# Mutating a nanobody against a cupin domain protein

The target is a cupin domain-containing protein from Bacteroidota.

Target sequence: MSEIKSTDATPQRPDGERVLDASITEIDINAFIEKIKSESTWKDSDRNSMTIHKSEQLVVVLIGLHEGAEMKPHKAGGILSLQVLHGKIDFIAEDKKTTMKKGNMLVLHENIFHNVIALEESFLLLSIAKVKEAG

Starting nanobody, numbered sequentially like the target: EVQLVESGGGLVQTGGSLRLSCTASGSLLNFLAMGWYRQVPGTQYELVAGISRSGHTRYEDSVKGRFTISRDNAKNTLYLQMNSLKPEDTGMYYCAGLGRETRLYSWGQGTQVTVSS

A model of the two together, with the target as the first chain:
């Protein structure tokens, strides 16, 4: 029952006044993991994901991967942070393979090709600090 | 080292169908995942369809509803049923598998698919 049911278009500001500054957004990642697992995409695909925050400067994505799922080599338009919440993955960048499990995190500079292979069912928290010129 | 051999490519008219096969020299259960990749000349490889060891599938958006990946573990064979083919589906198609213990990919030699208008 919180201020989340506010009538405002942006519930981050429960004061009832429209303010241009950023507000606090609370996110229950465990609830989002359950939501990912409940969606038909999780059953019908090797993965599912949810964007849990998106602004001009920061994107946060929760990613679920079934065993054997691979995120193809790609590069991000910003600095990325990847944290393993559950499971085990291989993270591959610049011919280096890093095996990561729960509690492990890495930070990767922009424009470096990377891919991820899930060695078992895994949930990952991805944050990207966007570079405006990269667009 | 597991060998993968593709077959079933060829020339087909727009709207036609092809079924690609990929036979492995060993059990498909030795892979974490397998898939079909394609390369259009001058481009990078793209995953067309994948299937994990547990049977979860993934498809490139442009082929969803038209292509179906499947396997027959008794025959050590991976399939791609390709329906409603379009000229943009033209390319070299490769079977690939990610070794469960090695964590290395094995690739086939490829089979050409050409879709005429």
């Amino acid at each position: 029952m919180s201020e989340i049911k506010s009538t405002d278009a942006t519930p981050q500001r429960p004061d009832g006044e429209r303010v241009l500054d950023a507000s606090i957004t609370e996110i229950d990642i465990n609830a989002f993991i359950e939501k990912i697992k409940s969606e038909s995409t999780w059953k019908d695909s090797d993965r599912n994901s949810m964007t849990i925050h998106k602004s001009e400067q920061l994107v946060v994505v929760l990613i679920g991967l079934h065993e054997g799922a691979e995120m193809k080599p790609h590069k991000a338009g910003g600095i990325l942070s990847l944290q393993v919440l559950h499971g085990k993955i291989d993270f591959i960048a610049e011919d280096k393979k890093t095996t990561m499990k729960k509690g492990n995190m890495l930070v990767l500079h922009e424009n470096i090709f990377h891919n991820v292979i899930a060695l078992e069912e895994s949930f990952l928290l991805l944050s990207i600090a966007k570079v405006k010129e990269a667009g | 080292e597991v060998q993968l051999v593709e077959s079933g490519g060829g020339l087909v008219q727009t709207g036609g169908s092809l079924r690609l096969s990929c036979t492995a020299s060993g059990s498909l259960l030795n892979f974490l995942a397998m898939g079909w990749y394609r390369q259009v000349p001058g481009t990078q490889y793209e995953l067309v369809a994948g299937i994990s060891r547990s049977g979860h599938t993934r498809y490139e958006d442009s082929v969803k509803g038209r292509f179906t990946i499947s396997r027959d573990n008794a025959k050590n064979t991976l399939y791609l049923q390709m329906n409603s083919l379009k000229p943009e589906d033209t390319g070299m198609y490769y079977c690939a598998g990610l070794g469960r213990e090695t964590r290395l990919y094995s690739w086939g030699q490829g089979t050409q698919v050409t879709v005429s208008s």

All structures were computer models, and every effect on binding was predicted from them rather than measured.

## 1. Arg58→Gly

Predicted affinity fell after Arg58→Gly, in the binder's CDR2. The arginine had rested against target Asp46 and Arg47, despite sharing the latter's charge. With glycine, no reliable binding pose emerged. The side chain's contacts probably outweighed any repulsion, and the starting design remained the baseline.

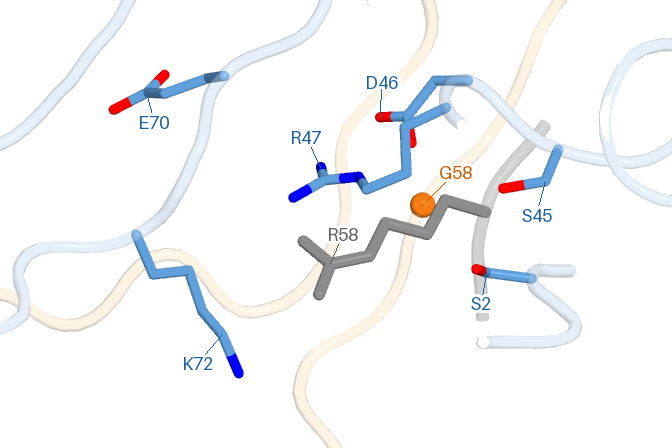
Arg58→Gly near target Asp46, Arg47 and Glu70, with the old side chain gray, the new one orange and target residues blue. The close-ups each come from a single predicted structure, whose polar contacts are dashed; the description keeps to bonds found in a majority of the models.

## 2. Leu32→Glu, Ser52→Asp, Arg58→Lys and Arg103→Gly

For this mutant, expected binding was weaker than the baseline's, and its placement was uncertain. In CDR1, Leu32 had lain against target Glu67, Gly68 and Leu119, while Ser52 in CDR2 grazed Glu67. Both became acids, which that glutamate might repel. Glycine also removed the side chain with which Arg103, in CDR3, formed a salt bridge to target Asp90. Lysine kept the charge at 58. No mutation could be singled out.

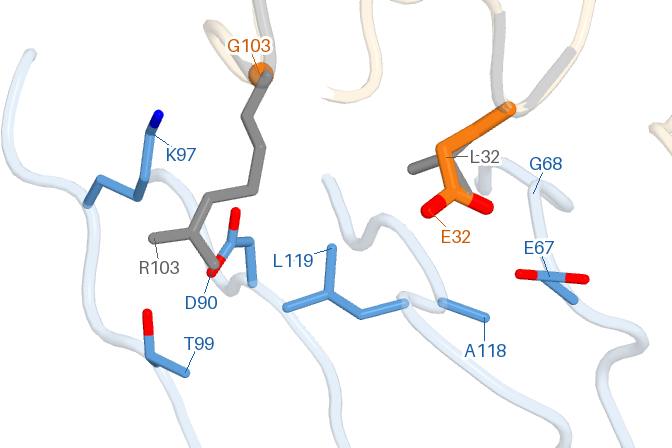
Arg103→Gly and Leu32→Glu, overlaid on the baseline pose near target Glu67, Asp90 and Leu119.

## 3. Leu32→Ile, Arg53→Lys, Arg58→Phe and Arg103→Lys

Computationally, this binder compared unfavorably with the baseline and could not be positioned with confidence. Three substitutions were conservative, including that of CDR2's Arg53, which only brushed target Glu67. Yet isoleucine branches differently from leucine, and lysine lacks arginine's broad hydrogen-bonding group. Phenylalanine also put a nonpolar ring at a position facing charged target Asp46 and Arg47. Any of these might have contributed.

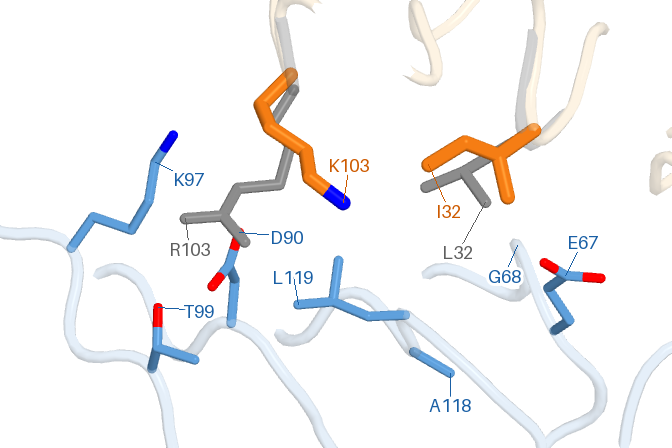
Arg103→Lys and Leu32→Ile, overlaid on the baseline pose near target Glu67, Asp90 and Leu119.

## 4. Ser52→Asn, Leu98→Gly, Arg103→Ser and Tyr105→Gly

Together, these mutations were predicted to be detrimental to binding. Besides enlarging residue 52, they stripped CDR3 of side chains that met the target's strands: Leu98 against target Ile117, Arg103 paired with Asp90, and Tyr105 hydrogen-bonded to Glu70. Glycine and serine probably lacked the reach to replace them, and modelling found no dependable pose.

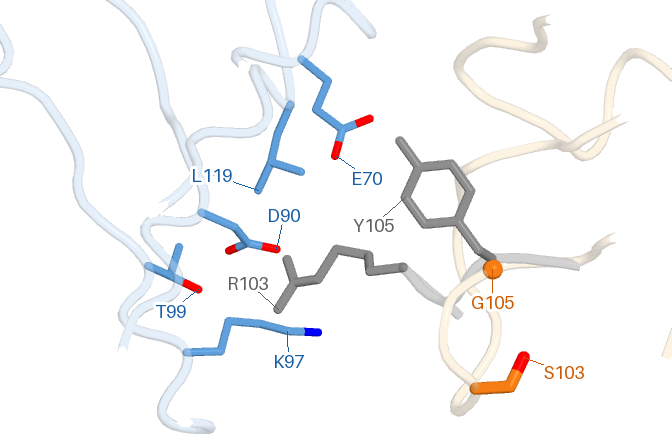
Arg103→Ser and Tyr105→Gly, overlaid on the baseline pose near target Glu70, Asp90 and Lys97.

## 5. His56→Ala and Tyr105→Arg

Computed affinity was reduced after His56→Ala and Tyr105→Arg. His56, in CDR2, had sat against the target's loop residues Asp46 and His66, a contact that alanine was probably too small to keep. Arginine could in principle have replaced tyrosine's hydrogen bond to target Glu70 with an ion pair, but the mutant's pose was too uncertain to show this.

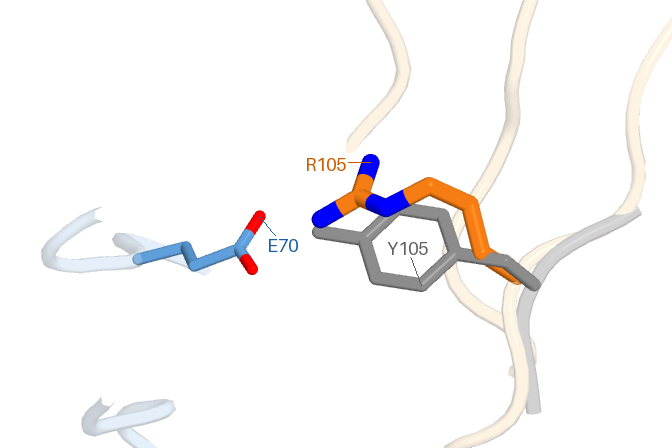
Tyr105→Arg, overlaid on the baseline pose beside target Glu70.

## 6. Leu32→Phe and Thr57→Tyr

This variant was expected to bind more weakly than the baseline, and it had no well-defined pose. Phenylalanine may have fitted poorly where leucine met target Glu67, Gly68 and Leu119. Thr57, in CDR2, had made a backbone-to-backbone hydrogen bond with target Asp46, which need not depend on the side chain, so the role of tyrosine was unclear.

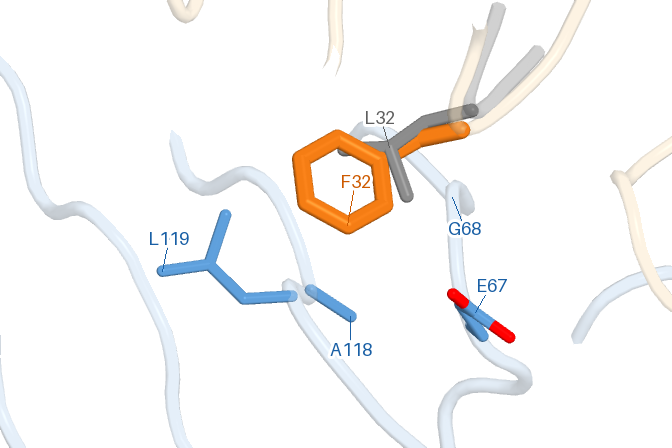
Leu32→Phe beside target Glu67, Gly68 and Leu119.

## 7. Ala33→Asn

In the models, the binder carrying Ala33→Asn in CDR1 bound more favorably than the baseline. Alanine had simply touched target Gly68, whereas asparagine hydrogen-bonded to its backbone. Glycine leaves the main chain accessible, and a short amide probably suited this exposed piece of strand. Binder Ser52 also settled against Gly68, while Leu32 lost its packing with target Glu67. This mutant became the baseline.

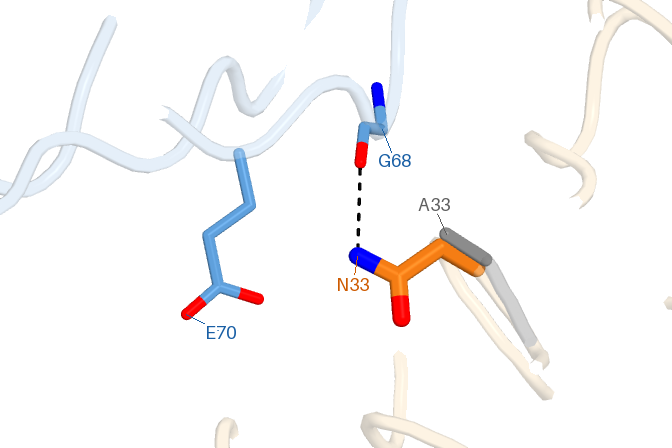
Ala33→Asn beside target Gly68 and Glu70.

## 8. Leu29→Asn and Ser52→Thr

This pair was predicted to be highly beneficial for binding. Residue 29, in CDR1, made no persistent target contact before or after, and Thr52 lay against target Gly68 just as serine had. Threonine's extra methyl group may have tightened the fit, or Asn29 may have influenced the loop's shape, but the contacts did not explain so large a gain. Both mutations were carried forward.

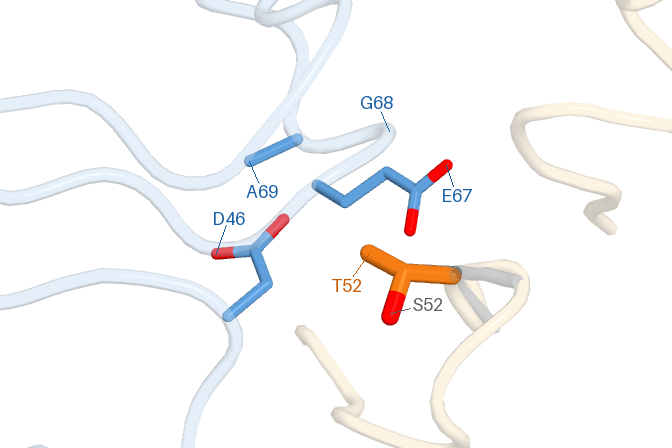
Ser52→Thr near target Asp46, Glu67, Gly68 and Ala69.

## 9. Arg58→Gln

Predicted affinity was essentially unchanged after Arg58→Gln. Glutamine still packed against target Asp46 and no longer placed a positive charge near Arg47. It hydrogen-bonded to both residues and to the backbone of target Glu70. Set beside the glycine mutant, this suggested that position 58 benefited from a long polar side chain but did not require a charge. The baseline kept arginine.

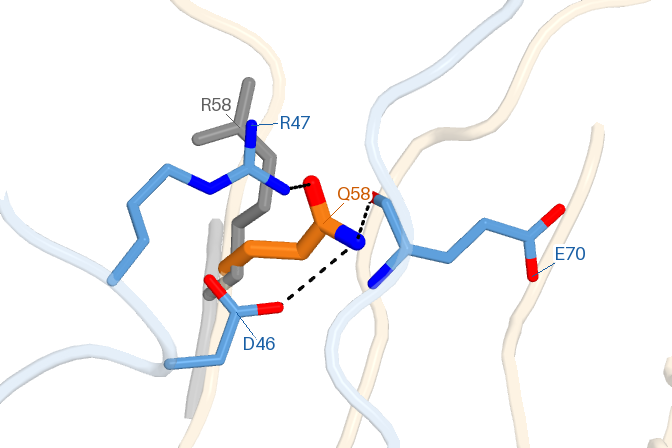
Arg58→Gln among target Asp46, Arg47 and Glu70.

## 10. Asn33→Asp

For the Asn33→Asp variant, expected binding was far weaker than the baseline's, with no credible pose. In the baseline, Asn33 hydrogen-bonded to the backbone of target Gly68 and also to Glu70. Aspartate has nearly the same shape, but it lacks the amide's hydrogen-bond donor and would bring a negative charge close to Glu70. Chemistry rather than size was the likely cause.

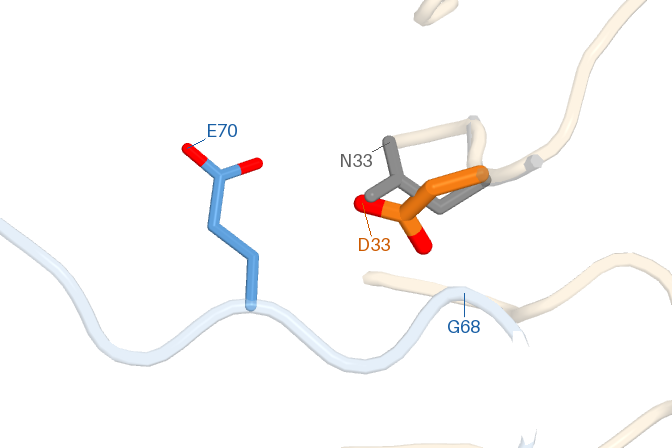
Asn33→Asp, overlaid on the baseline pose beside target Gly68 and Glu70.

## 11. Ser54→Gly, Thr57→Ile, Gly99→Leu and Leu104→Glu

Computationally, this mutant compared favorably with the baseline. In CDR2, residue 54 lost a marginal contact with target Glu67, and residue 57 exchanged its backbone hydrogen bond to target Asp46 for a light touch along Asp44, Ser45 and Asp46. CDR3 residues 99 and 104 had no lasting target contact in either form, but nearby Arg103 gained a backbone hydrogen bond with target Lys97. The benefit may therefore have been indirect, through loop conformation. All four mutations entered the baseline, their separate effects unknown.

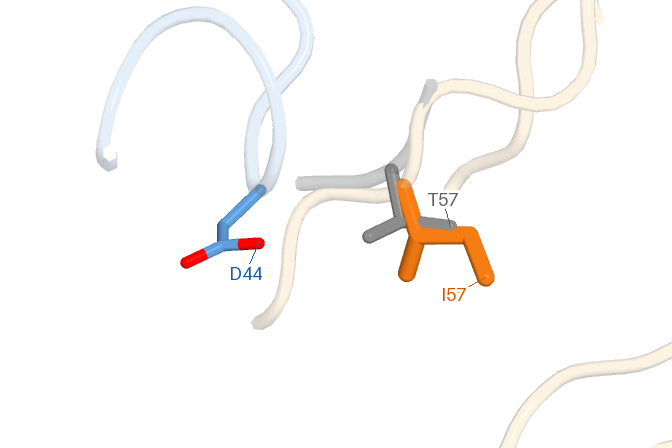
Thr57→Ile near target Asp44.

## 12. Asn33→Thr, Thr52→Ala, Arg103→Thr and Tyr105→Arg

This combination was predicted to be severely detrimental to binding. Thr33 touched target Gly68 without the hydrogen bond, and Ala52 left Gly68 and only skimmed Glu67. Thr103 hydrogen-bonded to target Lys97 and met Ile117, but gave up the salt bridge to Asp90. Arg105 did form a salt bridge with target Glu70.

The binder also shifted. His56 moved from target Asp46 to Lys43, Arg58 left target Arg47, Leu32 reached target Leu119, and Gly54 made a backbone hydrogen bond with target Glu67. The new contacts apparently could not make up for those lost.

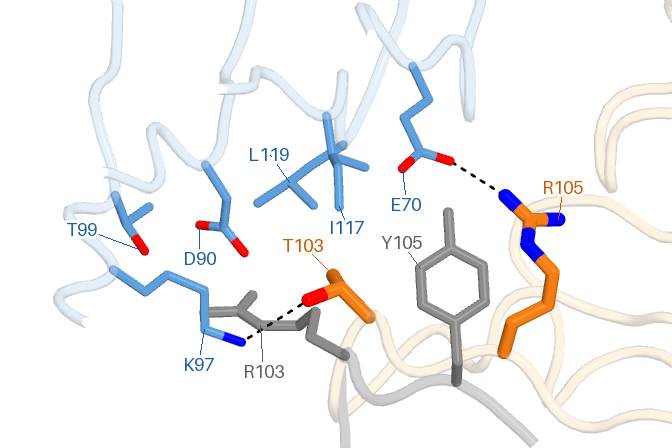
Arg103→Thr and Tyr105→Arg near target Glu70, Asp90, Lys97 and Ile117.

## 13. Leu32→Trp and His56→Gln

Modelled affinity dropped sharply after Leu32→Trp and His56→Gln. Tryptophan kept the contact with target Glu67 that leucine made in this baseline, and added Leu119. Glutamine retained histidine's partners, target Asp46 and His66, and added Ser45. The contacts thus left the decline unexplained. A bulky indole or the loss of histidine's flat ring may have worsened the fit even as more of the target was touched.

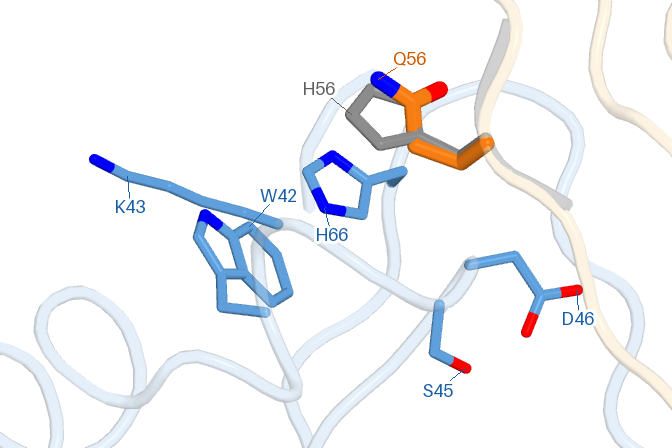
His56→Gln near target Ser45, Asp46 and His66.

## 14. Arg53→His and Ile57→His

Binding by this mutant was expected to be weaker than the baseline's. Arg53 had by now formed a salt bridge with target Glu67, whereas the shorter, mostly neutral histidine made no stable contact. Binder Arg100 paired with Glu67 instead, and His57 restored the backbone hydrogen bond to target Asp46. Losing Arg53 was a plausible cause, although the two mutations were not tested separately.

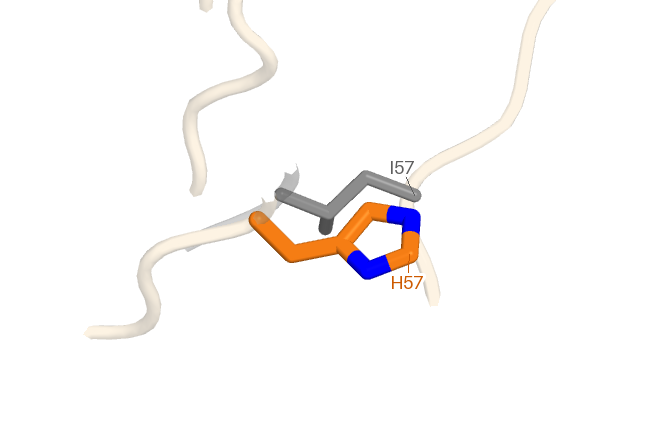
Ile57→His, with no target residue close enough to be drawn.

## 15. Thr52→Asn and Thr102→Ser

In the calculations, this binder fared worse than the baseline. Asn52 traded threonine's packing against target Gly68 for a hydrogen bond to the backbone of Glu67. In CDR3, residue 102 lost a faint contact with target Lys97. A compact side chain fitted against Gly68 may have been worth more than the new hydrogen bond, though Ser102 could have shared in the loss.

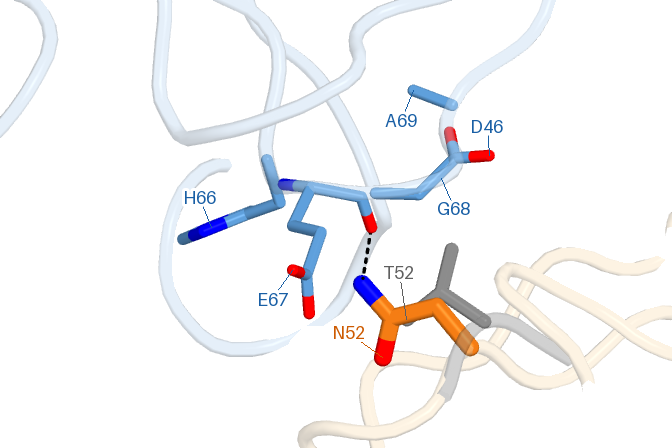
Thr52→Asn near target His66, Glu67, Gly68 and Ala69.

## 16. Asn33→Gln and Ile57→Tyr

These mutations were predicted to impair binding. Glutamine, one methylene longer than asparagine, touched target Gly68 and hydrogen-bonded to Glu70, but missed the bond to the Gly68 backbone. This suggested that the amide's reach mattered. Tyr57, like His57 before it, recovered the backbone hydrogen bond with target Asp46 without any net benefit to the mutant, and its own effect remained unresolved.

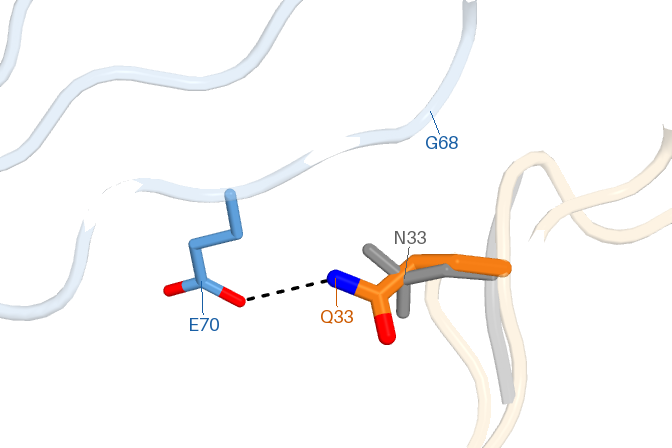
Asn33→Gln beside target Gly68 and Glu70.

## 17. Arg103→Pro and Tyr105→Ala

Computed affinity was greatly reduced after Arg103→Pro and Tyr105→Ala, and no trustworthy pose remained. Arg103 had paired with target Asp90, packed against Leu119, and hydrogen-bonded to Thr99 and, through a backbone bond, to Lys97. Tyr105 had both rested on and hydrogen-bonded to target Glu70. Neither replacement had a polar side chain to offer, and proline may also have distorted CDR3.

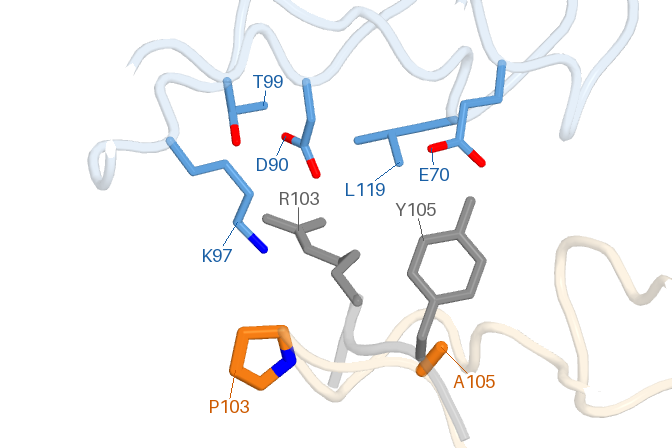
Arg103→Pro and Tyr105→Ala, overlaid on the baseline pose near target Glu70, Asp90, Lys97 and Thr99.

## 18. Arg103→Thr

For the Arg103→Thr variant, predicted binding was weaker than the baseline's. Threonine hydrogen-bonded to target Lys97 and removed the neighboring like charge, but lost arginine's contacts with Asp90, Thr99 and Leu119. Made alone, this mutation indicated that arginine's salt bridge and reach probably outweighed the cost of sitting near a lysine.

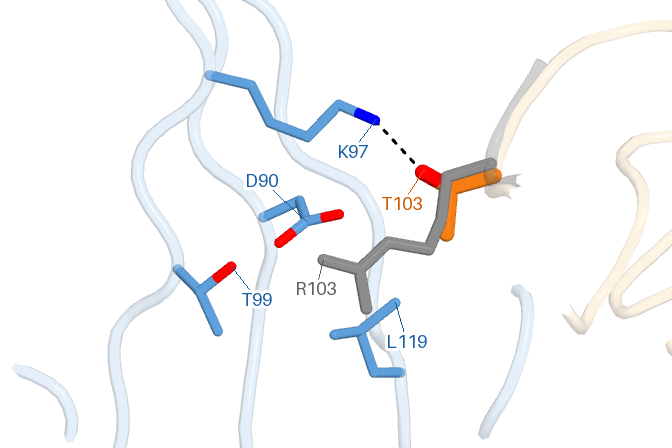
Arg103→Thr near target Asp90, Lys97, Thr99 and Leu119.

## The final design and what the target favors

The best design was mutant 11, which carried Leu29→Asn, Ala33→Asn, Ser52→Thr, Ser54→Gly, Thr57→Ile, Gly99→Leu and Leu104→Glu. It was predicted to bind far better than the starting nanobody, with moderate confidence in the modelled interface.

Final sequence: EVQLVESGGGLVQTGGSLRLSCTASGSLNNFLNMGWYRQVPGTQYELVAGITRGGHIRYEDSVKGRFTISRDNAKNTLYLQMNSLKPEDTGMYYCAGLLRETREYSWGQGTQVTVSS

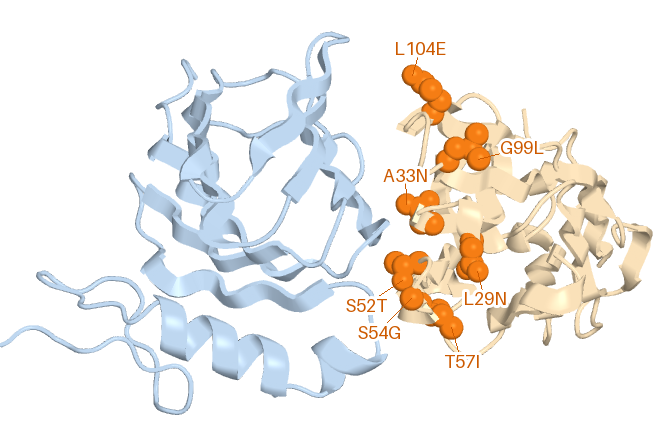
The final complex, with the target pale blue, the binder pale orange and the side chains that differ from the start as orange spheres.

Single mutations gave the clearest guidance. The predictions favored a short, neutral amide at binder position 33 to bond with the backbone of target Gly68, and arginine at 103 to reach Asp90, Thr99 and Leu119. Position 58, facing target Asp46 and Arg47, suited a long polar side chain, either arginine or glutamine.

Combined mutations gave more tentative support to compact Thr52 against target Gly68, Arg53 paired with Glu67, and Leu32 beside that same glutamate. They also favored keeping the His56 ring against target Asp46 and His66, hydrophobic Leu98 on Ile117, and Tyr105 on Glu70. Framework Leu47 touched target Lys72 but was never varied.

The predictions argued against an acid at 33, glycine at 58 and a short side chain at 103 and, less firmly, against aromatic bulk at 32. They favored preserving the bond to Gly68 and the salt bridge to Asp90 over simply adding contacts elsewhere on the target.